Mutating a nanobody against a bacterial DUF427 protein

The starting design was a nanobody (VHH) that sat against a bacterial DUF427 domain-containing protein, using its CDR2 and CDR3 loops and part of its framework. All structures and binding effects described here were computed rather than measured, and may be mistaken.

Target sequence: MKPSTGNPAPGYRKHPGHRIEAKPAKERVRVTFNGEVIADSREAIKLEESGHPAVYYLPRKDVKMDRLIRSSHRTHCPFKGDAAYFSLMNGPDNAVWTYEQPYDEMSVIKDRLAFYPGKVDSIFAARE

Starting nanobody: QVQLQESGGGLVQPGGSLRLSCAASGFTIDDYDMSWVRQAPGEGREWVSYIIKGKRIMYYADSVKGRFTIARDNVKNTLYLLMDSLKSDDTAVYYCARFIWPPAIFISYNEGYVWGQGTQVTVSS

Modelled complex:
Amino acid sequence: MKPSTGNPAPGYRKHPGHRIEAKPAKERVRVTFNGEVIADSREAIKLEESGHPAVYYLPRKDVKMDRLIRSSHRTHCPFKGDAAYFSLMNGPDNAVWTYEQPYDEMSVIKDRLAFYPGKVDSIFAARE
Amino acid sequence: QVQLQESGGGLVQPGGSLRLSCAASGFTIDDYDMSWVRQAPGEGREWVSYIIKGKRIMYYADSVKGRFTIARDNVKNTLYLLMDSLKSDDTAVYYCARFIWPPAIFISYNEGYVWGQGTQVTVSS
């Protein structure tokens, strides 16, 4: 077995059949909260994971970061890494997550933001 | 005990309609995000639709958008999938599920989700 020189995801040892596909989205993605468009991106990564709905990961330049407050909440995914969270200003806690130090396999979503659909008004994805 | 029981599957011709039901016991469905997921022979599970807890906000996979409708009946504690304009590609076992956001944690089919047993839908001429 070759020695690891990176940060490979350990989850595949227990779940070798788990599939994650993360590629550039063809859709324009807009997120609204409190009647305001707080994110609007043509550069999202669409992440598809076995049995889960697709999740869009947006670059921070396309997000109104001044509407977000860094949270101390953290969670762990054995395929993606440790997630950090933001709360919405004047809104729900931990509505946004990000992987700032993802495993190698998820480097494409590093620092991008994903939104919890139940904590925003809408996430609208449509081809232009 | 938390359980989901699907029903309403069957054999239907292309262009036909079906309504799937998912009766929940042991929990209130309006308190959770609820979904339909399907699995065709030899394939992995494909999410179909979900509805946000406590809200009338619904999402659909591109493959079913405009043809399928998810609905929640809080009085009967039952989730529905209304399927119109059925195609052969819709042939699958359909599962209802109570699922957990955020997907920032790993949730396998064996962990975190509550699944029903599934109901077979077959679209054949």
């Amino acid at each position: 077995m070759k020695p690891s020189t990176g940060n490979p995801a350990p989850g595949y040892r227990k779940h070798p059949g788990h599939r994650i596909e993360a590629k550039p989205a063809k859709e324009r993605v807009r997120v609204t909260f409190n009647g305001e468009v707080i994110a609007d991106s043509r550069e999202a990564i669409k992440l598809e994971e076995s049995g889960h709905p697709a999740v869009y990961y947006l670059p921070r330049k396309d997000v109104k970061m001044d509407r977000l407050i860094r949270s101390s909440h953290r969670t762990h995914c054995p395929f993606k890494g440790d997630a950090a969270y933001f709360s919405l200003m004047n809104g729900p806690d931990n509505a946004v997550w990000t992987y700032e130090q993802p495993y190698d396999e998820m480097s494409v979503i590093k620092d991008r933001l994903a939104f919890y659909p139940g904590k925003v008004d809408s996430i609208f994805a449509a081809r232009e | 005990q938390v359980q989901l029981q699907e029903s309403g599957g069957g054999l239907v011709q292309p262009g036909g309609s079906l309504r799937l039901s998912c009766a929940a016991s042991g929990f209130t469905i309006d308190d959770y995000d609820m979904s339909w997921v399907r699995q065709a022979p030899g394939e992995g599970r494909e999410w179909v639709s979900y509805i946000i807890k406590g809200k009338r906000i619904m999402y659909y996979a591109d493959s079913v958008k405009g043809r399928f409708t998810i609905a929640r009946d809080n009085v009967k504690n039952t989730l529905y999938l209304l399927m119109d304009s059925l195609k052969s590609d819709d042939t699958a076992v359909y599962y209802c599920a109570r699922f957990i956001w955020p997907p920032a944690i790993f949730i396998s089919y064996n962990e975190g989700y509550v699944w029903g047993q599934g109901t077979q839908v077959t679209v054949s001429s």

Residues are numbered sequentially along each chain. In the binder's CDR3, W101 lay against target P53, V55, W97, Y116 and P117. Binder P102, P103 and A104 gathered around target W97, binder I105 touched target T75, and binder F106 nestled among target H15, H18, P78 and F79. The target loop from G51 to P53 met binder R45, W47, Y50, Y109 and Y113, while CDR2 reached the target segment around P117 and G118. This design was the first baseline, the best design so far against which each round of binder mutations was judged.

1. Once W101Q+F106V was made, the binder was predicted to grip the target far more loosely than the baseline did. The variant could not be placed reliably on the target, so its contacts were unknown. Both mutations removed aromatic CDR3 side chains that had rested against target rings. Losing that packing was a plausible cause, although the round could not apportion the blame.

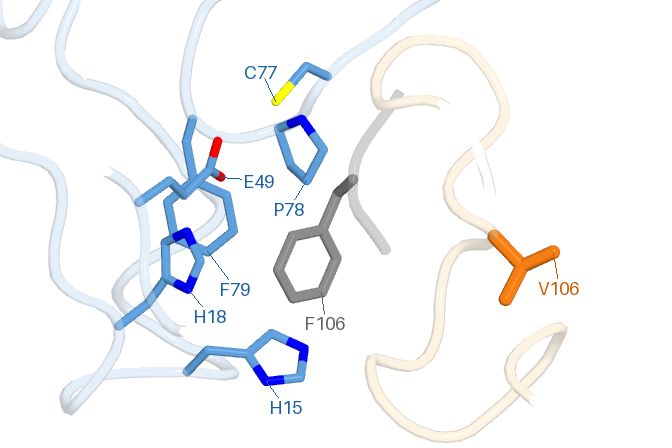
F106V laid onto the earlier pose near target H15, H18, P78 and F79, with the old side chain gray, the new one orange and target residues blue. Each close-up shows one of several predicted models, with close polar atoms joined by dashes; the discussion ignores those that don't recur across predictions.

2. Checked in silico, I52T+W101Y looked like a major downgrade. Again, no trustworthy pose emerged. In the baseline, binder I52 in CDR2 had touched target P117 and G118, and binder W101 had covered a largely hydrophobic patch. Threonine and tyrosine each offer less nonpolar surface than the residue they replaced, which may have left too little to seat the binder.

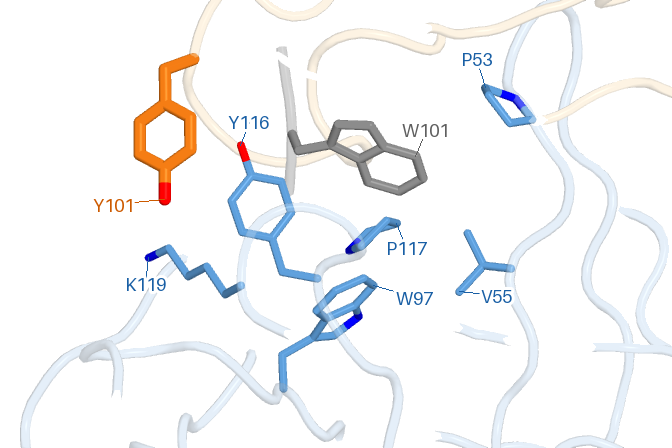
W101Y laid onto the earlier pose near target P53, V55, W97, Y116 and P117.

3. The Y50W+F106Y change was predicted to hurt binding. In CDR2, W50 kept the contact with target P53 and added P117. Binder Y106 still met target H18 and F79, but traded H15 and P78 for C77. The added hydroxyl may have fitted poorly among those rings, though the bulkier tryptophan could also have been responsible.

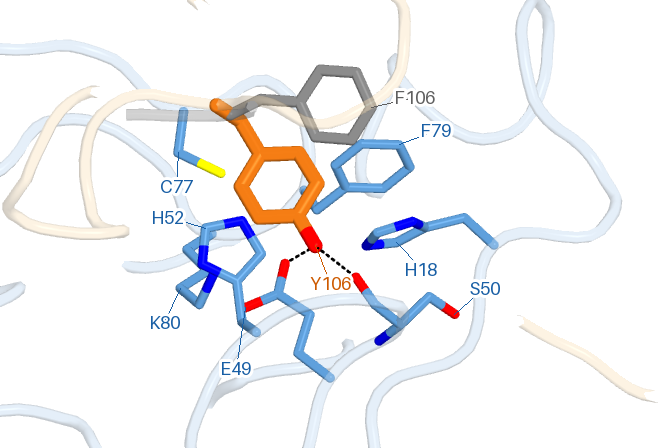
F106Y with target H18, C77, F79 and nearby residues.

4. When F99V+P102D was tried, modelled binding rose. Binder P102 had leaned on target W97, whereas D102 lay against target Y116 and hydrogen-bonded to it, a natural pairing of carboxylate and tyrosine. Binder position 99, also in CDR3, had no lasting target contact before or after. The pose shifted as well, ending a close approach of like charges between binder D62 and target E27. Neither mutation could be credited alone, and both entered the baseline.

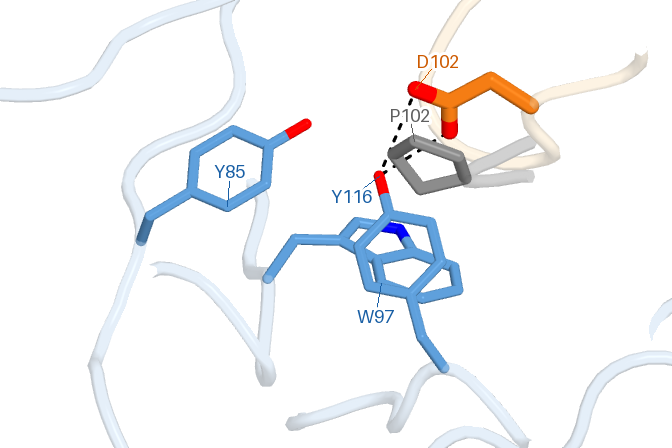
P102D with target Y85, W97 and Y116.

5. In predicted binding, the D102V+I105V variant was impaired. A valine side chain cannot form hydrogen bonds, and binder V102 lost its hold on target Y116, while binder V105 still touched target T75. Binder Y50 gained hydrogen bonds to target G51 and H52, but these apparently did not compensate. The contacts made position 102 the likelier cause.

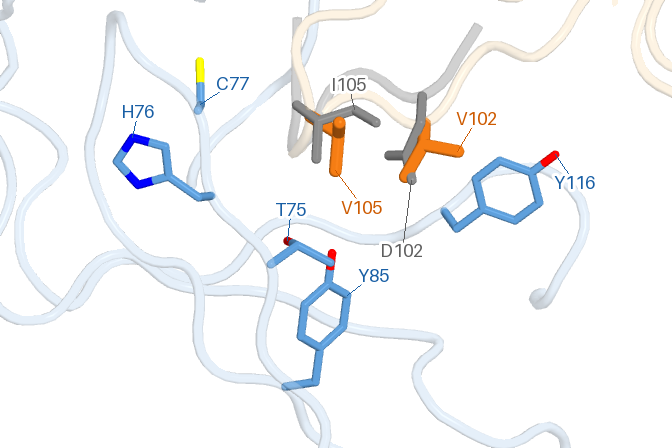
D102V and I105V with target T75, H76, C77, Y85 and Y116.

6. With P103Y in place, the binder was expected to hold the target much more loosely than the baseline did. Binder P103 had fitted against target V55, W97 and Y116, with a backbone hydrogen bond to target K80. Tyrosine kept the packing partners and added target P117, but lost that bond. Proline's compact, constrained ring probably held CDR3 in a shape that a larger residue could not preserve.

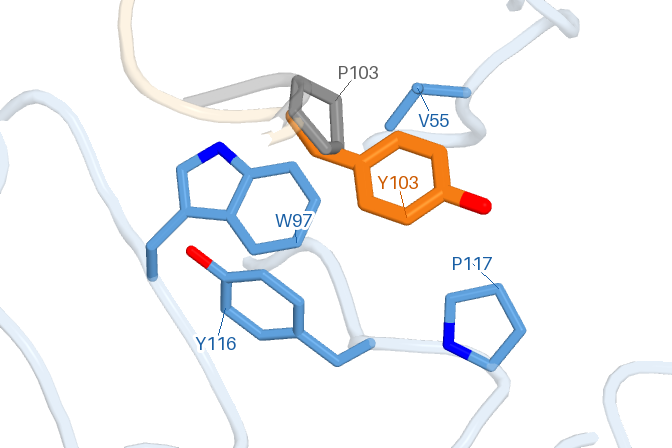
P103Y with target V55, W97, Y116 and P117.

7. Assessed computationally, K55R+S108P looked like an upgrade. In CDR2, K55 had merely rested on target G118, but R55 also hydrogen-bonded to the backbone of target P117, G118, V120 and D121. Arginine's broad guanidinium group suits the carbonyls exposed at the end of a helix. Binder position 108 stayed clear of the target, although proline may have stiffened CDR3. Both mutations were carried forward.

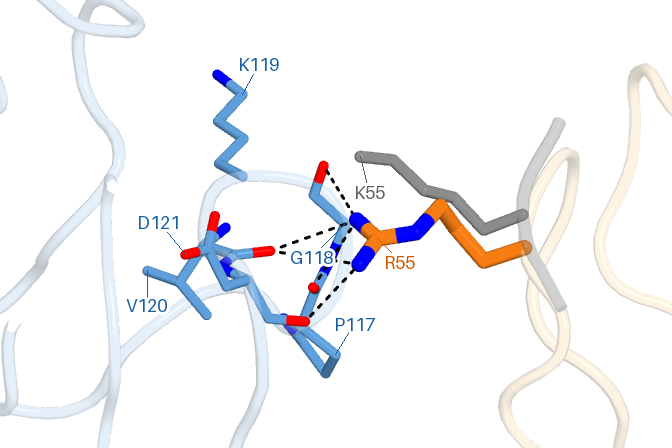
K55R with the target segment from P117 to D121.

8. The P108R+Y113F change badly hurt predicted binding. Binder F113 still lay against target H52, but without the hydroxyl it lost the hydrogen bonds to that residue and to the target G51 backbone. Binder R108 gained a contact with target H15 while giving up proline's rigidity. Either the missing bonds or a looser CDR3 could have contributed.

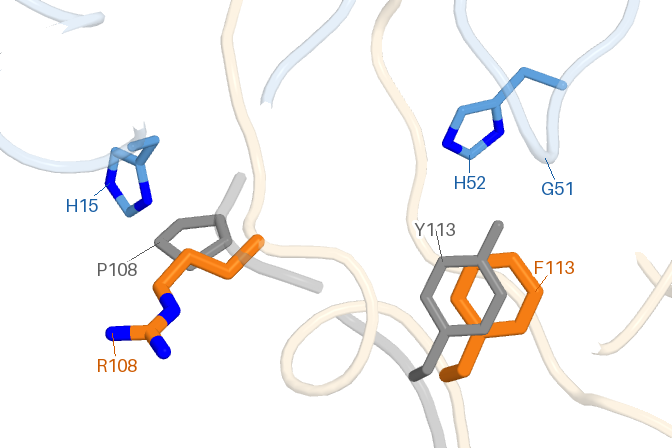
P108R and Y113F with target H15, G51 and H52.

9. D102N+Y113L was tried, and binding dropped in the model. Binder N102 preserved the hydrogen bond and packing with target Y116, whereas binder L113 lost the tyrosine's contacts with target G51 and H52 altogether. The bond from binder P103 to target K80 also disappeared. This pointed toward position 113, without excluding a role for the charge removed at 102.

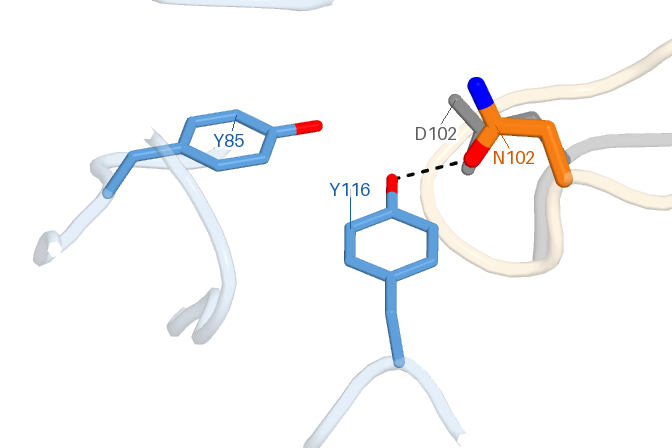
D102N with target Y85 and Y116.

10. As for binding, the I57Y variant was computed to be impaired. This CDR2 position touched target P117 with either side chain, and new contacts appeared between binder Y59 and target P117 and between binder W101 and target V55. The contacts therefore did not explain the decline.

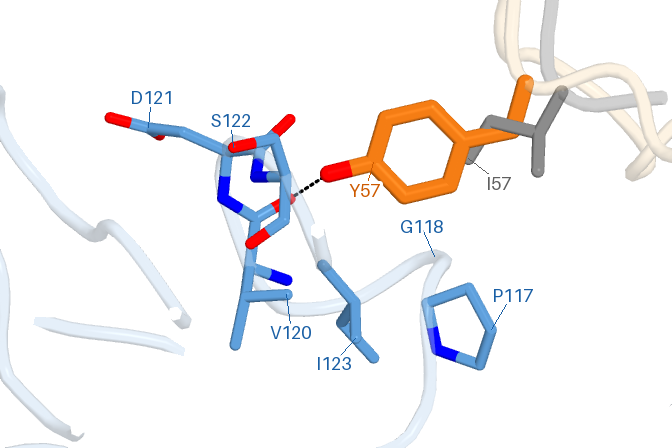
I57Y with target P117, G118 and V120 to I123.

11. Once F106H was made, the binder's predicted grip was looser than the baseline's. Histidine stayed against target P78 and F79 but no longer reached target H15 and H18, and binder P103 and Y113 lost their hydrogen bonds to the target. As a lone mutation, it suggested that a smaller, more polar ring filled this site less well than phenylalanine.

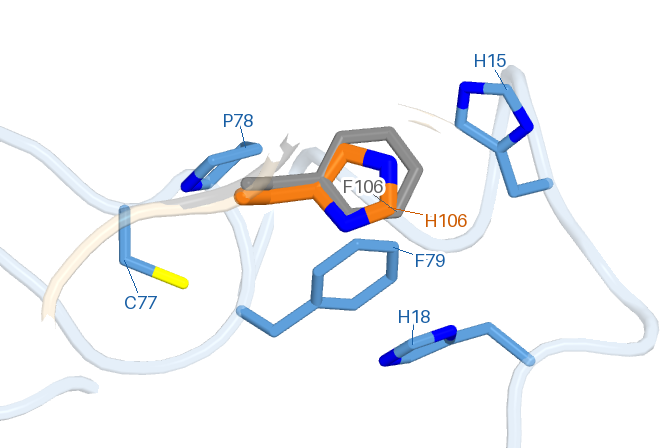
F106H with target H15, H18, C77, P78 and F79.

12. In silico, R55D+Y59A looked like a severe downgrade. Both CDR2 positions fell out of steady contact with the target. Aspartate cannot donate hydrogen bonds to backbone carbonyls as arginine does, and alanine was presumably too short to reach target P53, where the tyrosine had rested. The two losses could not be weighed separately.

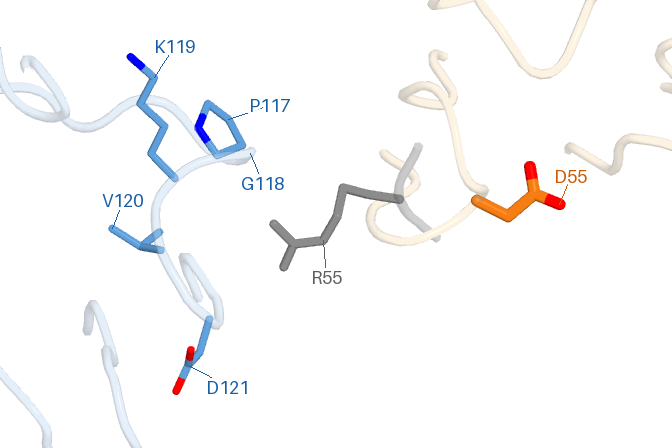
R55D with the target segment from P117 to D121.

13. The Y50L change hurt modelled binding. Leucine still touched target P53, but the effects spread: binder P103 lost its contacts with target V55 and K80, and binder Y113 lost its bond to the target G51 backbone. The tyrosine in CDR2 may thus have helped to position CDR3, besides packing on the target itself.

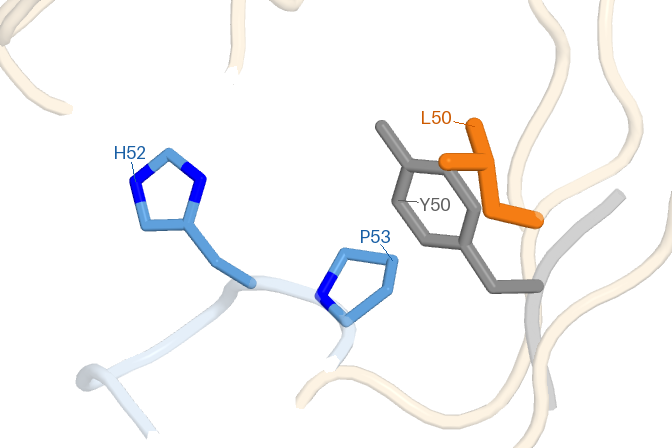
Y50L with target H52 and P53.

14. When W101N+A104N was tried, computed binding fell steeply. Binder W101, which in this baseline lay against target E49 and H52, gave way to an asparagine that touched and hydrogen-bonded to H52. Binder A104 had packed on target W97 with a backbone bond to target Y99, whereas N104 hydrogen-bonded to target Y85, W97, Y99 and Y116. Polar groups must shed water to enter an interface, so the new bonds probably repaid too little to offset that cost and the missing indole.

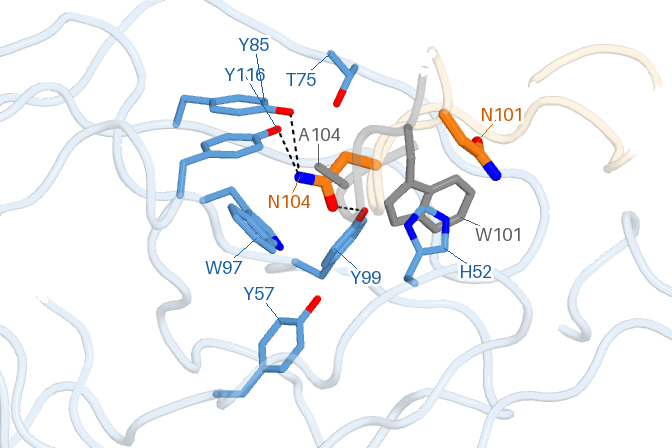
W101N and A104N with target H52, Y85, W97, Y99 and Y116.

15. In terms of predicted binding, the R55K+P103L variant was greatly impaired. Lysine kept the positive charge and the contact with target G118, but none of arginine's backbone hydrogen bonds. Binder L103 retained target V55 and W97, exchanged Y116 for P117, and lost the bond to K80. Binder Y113 also parted from target H52. The result agreed with rounds 6 and 7, though it isolated neither mutation.

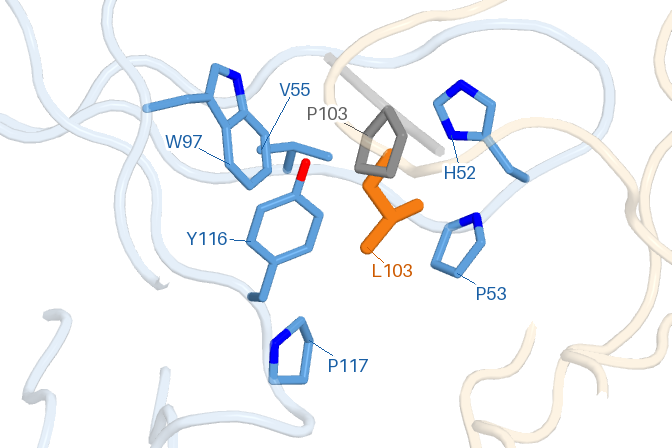
P103L with target V55, W97, Y116, P117 and nearby residues.

16. With Y109E made, the binder was predicted to grip the target more tightly than the baseline did. Neither side chain at this CDR3 position made a persistent target contact, and the only gain was between binder W101 and target V55. The contacts offered little explanation, leaving an indirect effect of charge or loop shape as a possibility. The mutation joined the baseline.

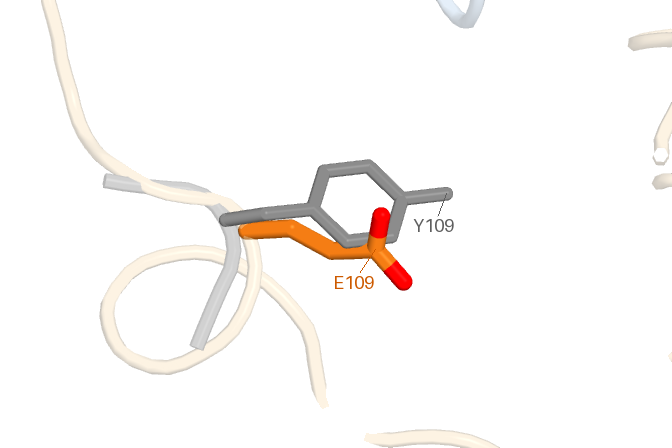
Y109E, with no target residue near enough to be drawn.

17. Checked computationally, F106V looked like a large downgrade. Valine left the site formed by target H15, H18, P78 and F79 and touched target E49 and H52 instead. Binder P108 picked up target F79, but binder P103 and Y113 lost contacts. Isolated from its partner in round 1, the mutation suggested that a short, branched side chain could not replace the phenyl ring, however hydrophobic it was.

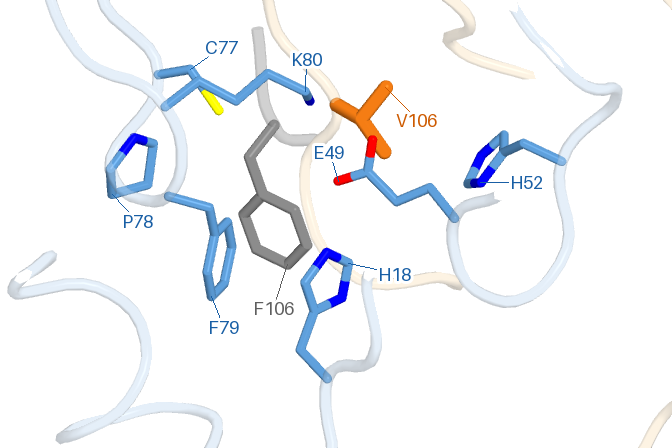
F106V with target H18, E49, H52, P78 and F79.

18. The Y59M+I105T change was expected to hurt binding. Binder M59 still met target P53, and binder T105 still met target T75, so the contacts gave no clear reason. Losing a flat ring in CDR2 or adding polarity in CDR3 may have weakened the packing without changing its partners. The baseline was retained.

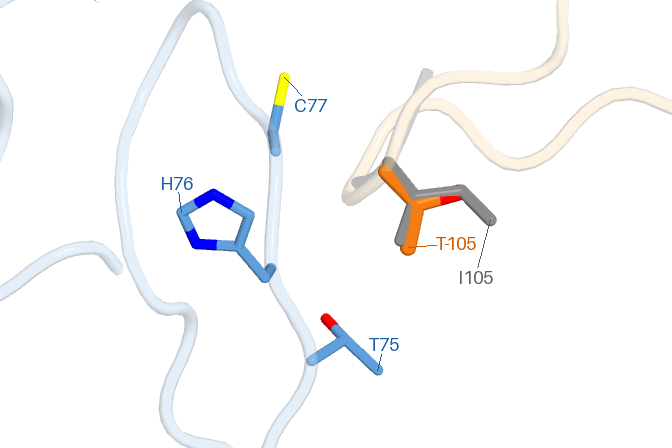
I105T with target T75, H76 and C77.

The best design overall came from round 16 and carried K55R+F99V+P102D+S108P+Y109E. It was predicted to bind far better than the starting design, and its interface was modelled with confidence.

Final nanobody: QVQLQESGGGLVQPGGSLRLSCAASGFTIDDYDMSWVRQAPGEGREWVSYIIKGRRIMYYADSVKGRFTIARDNVKNTLYLLMDSLKSDDTAVYYCARVIWDPAIFIPENEGYVWGQGTQVTVSS

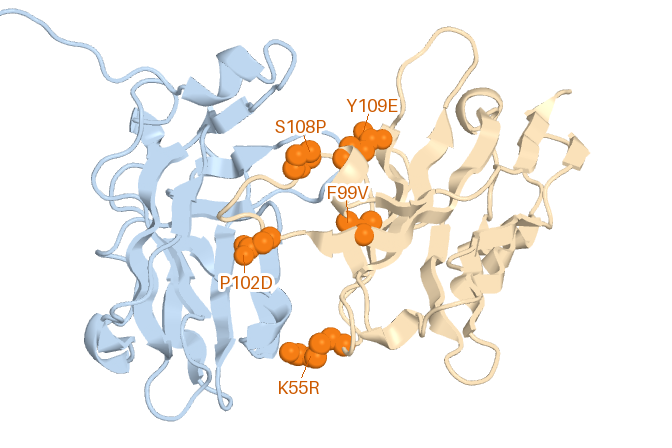
The final complex, with the target pale blue, the binder pale orange and the side chains that differ from the start shown as orange spheres.

Against this target, the predictions favored a CDR3 that set rings against rings. The clearest preferences, each supported by lone mutations, were for phenylalanine at binder 106, among target H15, H18, P78 and F79, and for proline at binder 103, against target V55, W97 and Y116. Paired mutations also supported keeping binder W101 over target H52, P53 and V55, the small A104 beside target W97, and the nonpolar I105 on target T75. In CDR2, the favored residues were Y50 and, less certainly, Y59 on target P53, with I57 on target P117.

Around this packing, the predictions favored well-placed hydrogen bonds: binder R55 to the target backbone at G118 and V120, binder D102 to target Y116, and binder Y113 to target G51 and H52, although each was tested only alongside another mutation. Away from direct contact, they favored binder E109, while V99 and P108 arrived in beneficial pairs. The changes to avoid were shrinking the contacting aromatics or making them more polar, enlarging binder 57 or 103, and removing those hydrogen bonds. Extra contacts alone were no assurance of better predicted binding.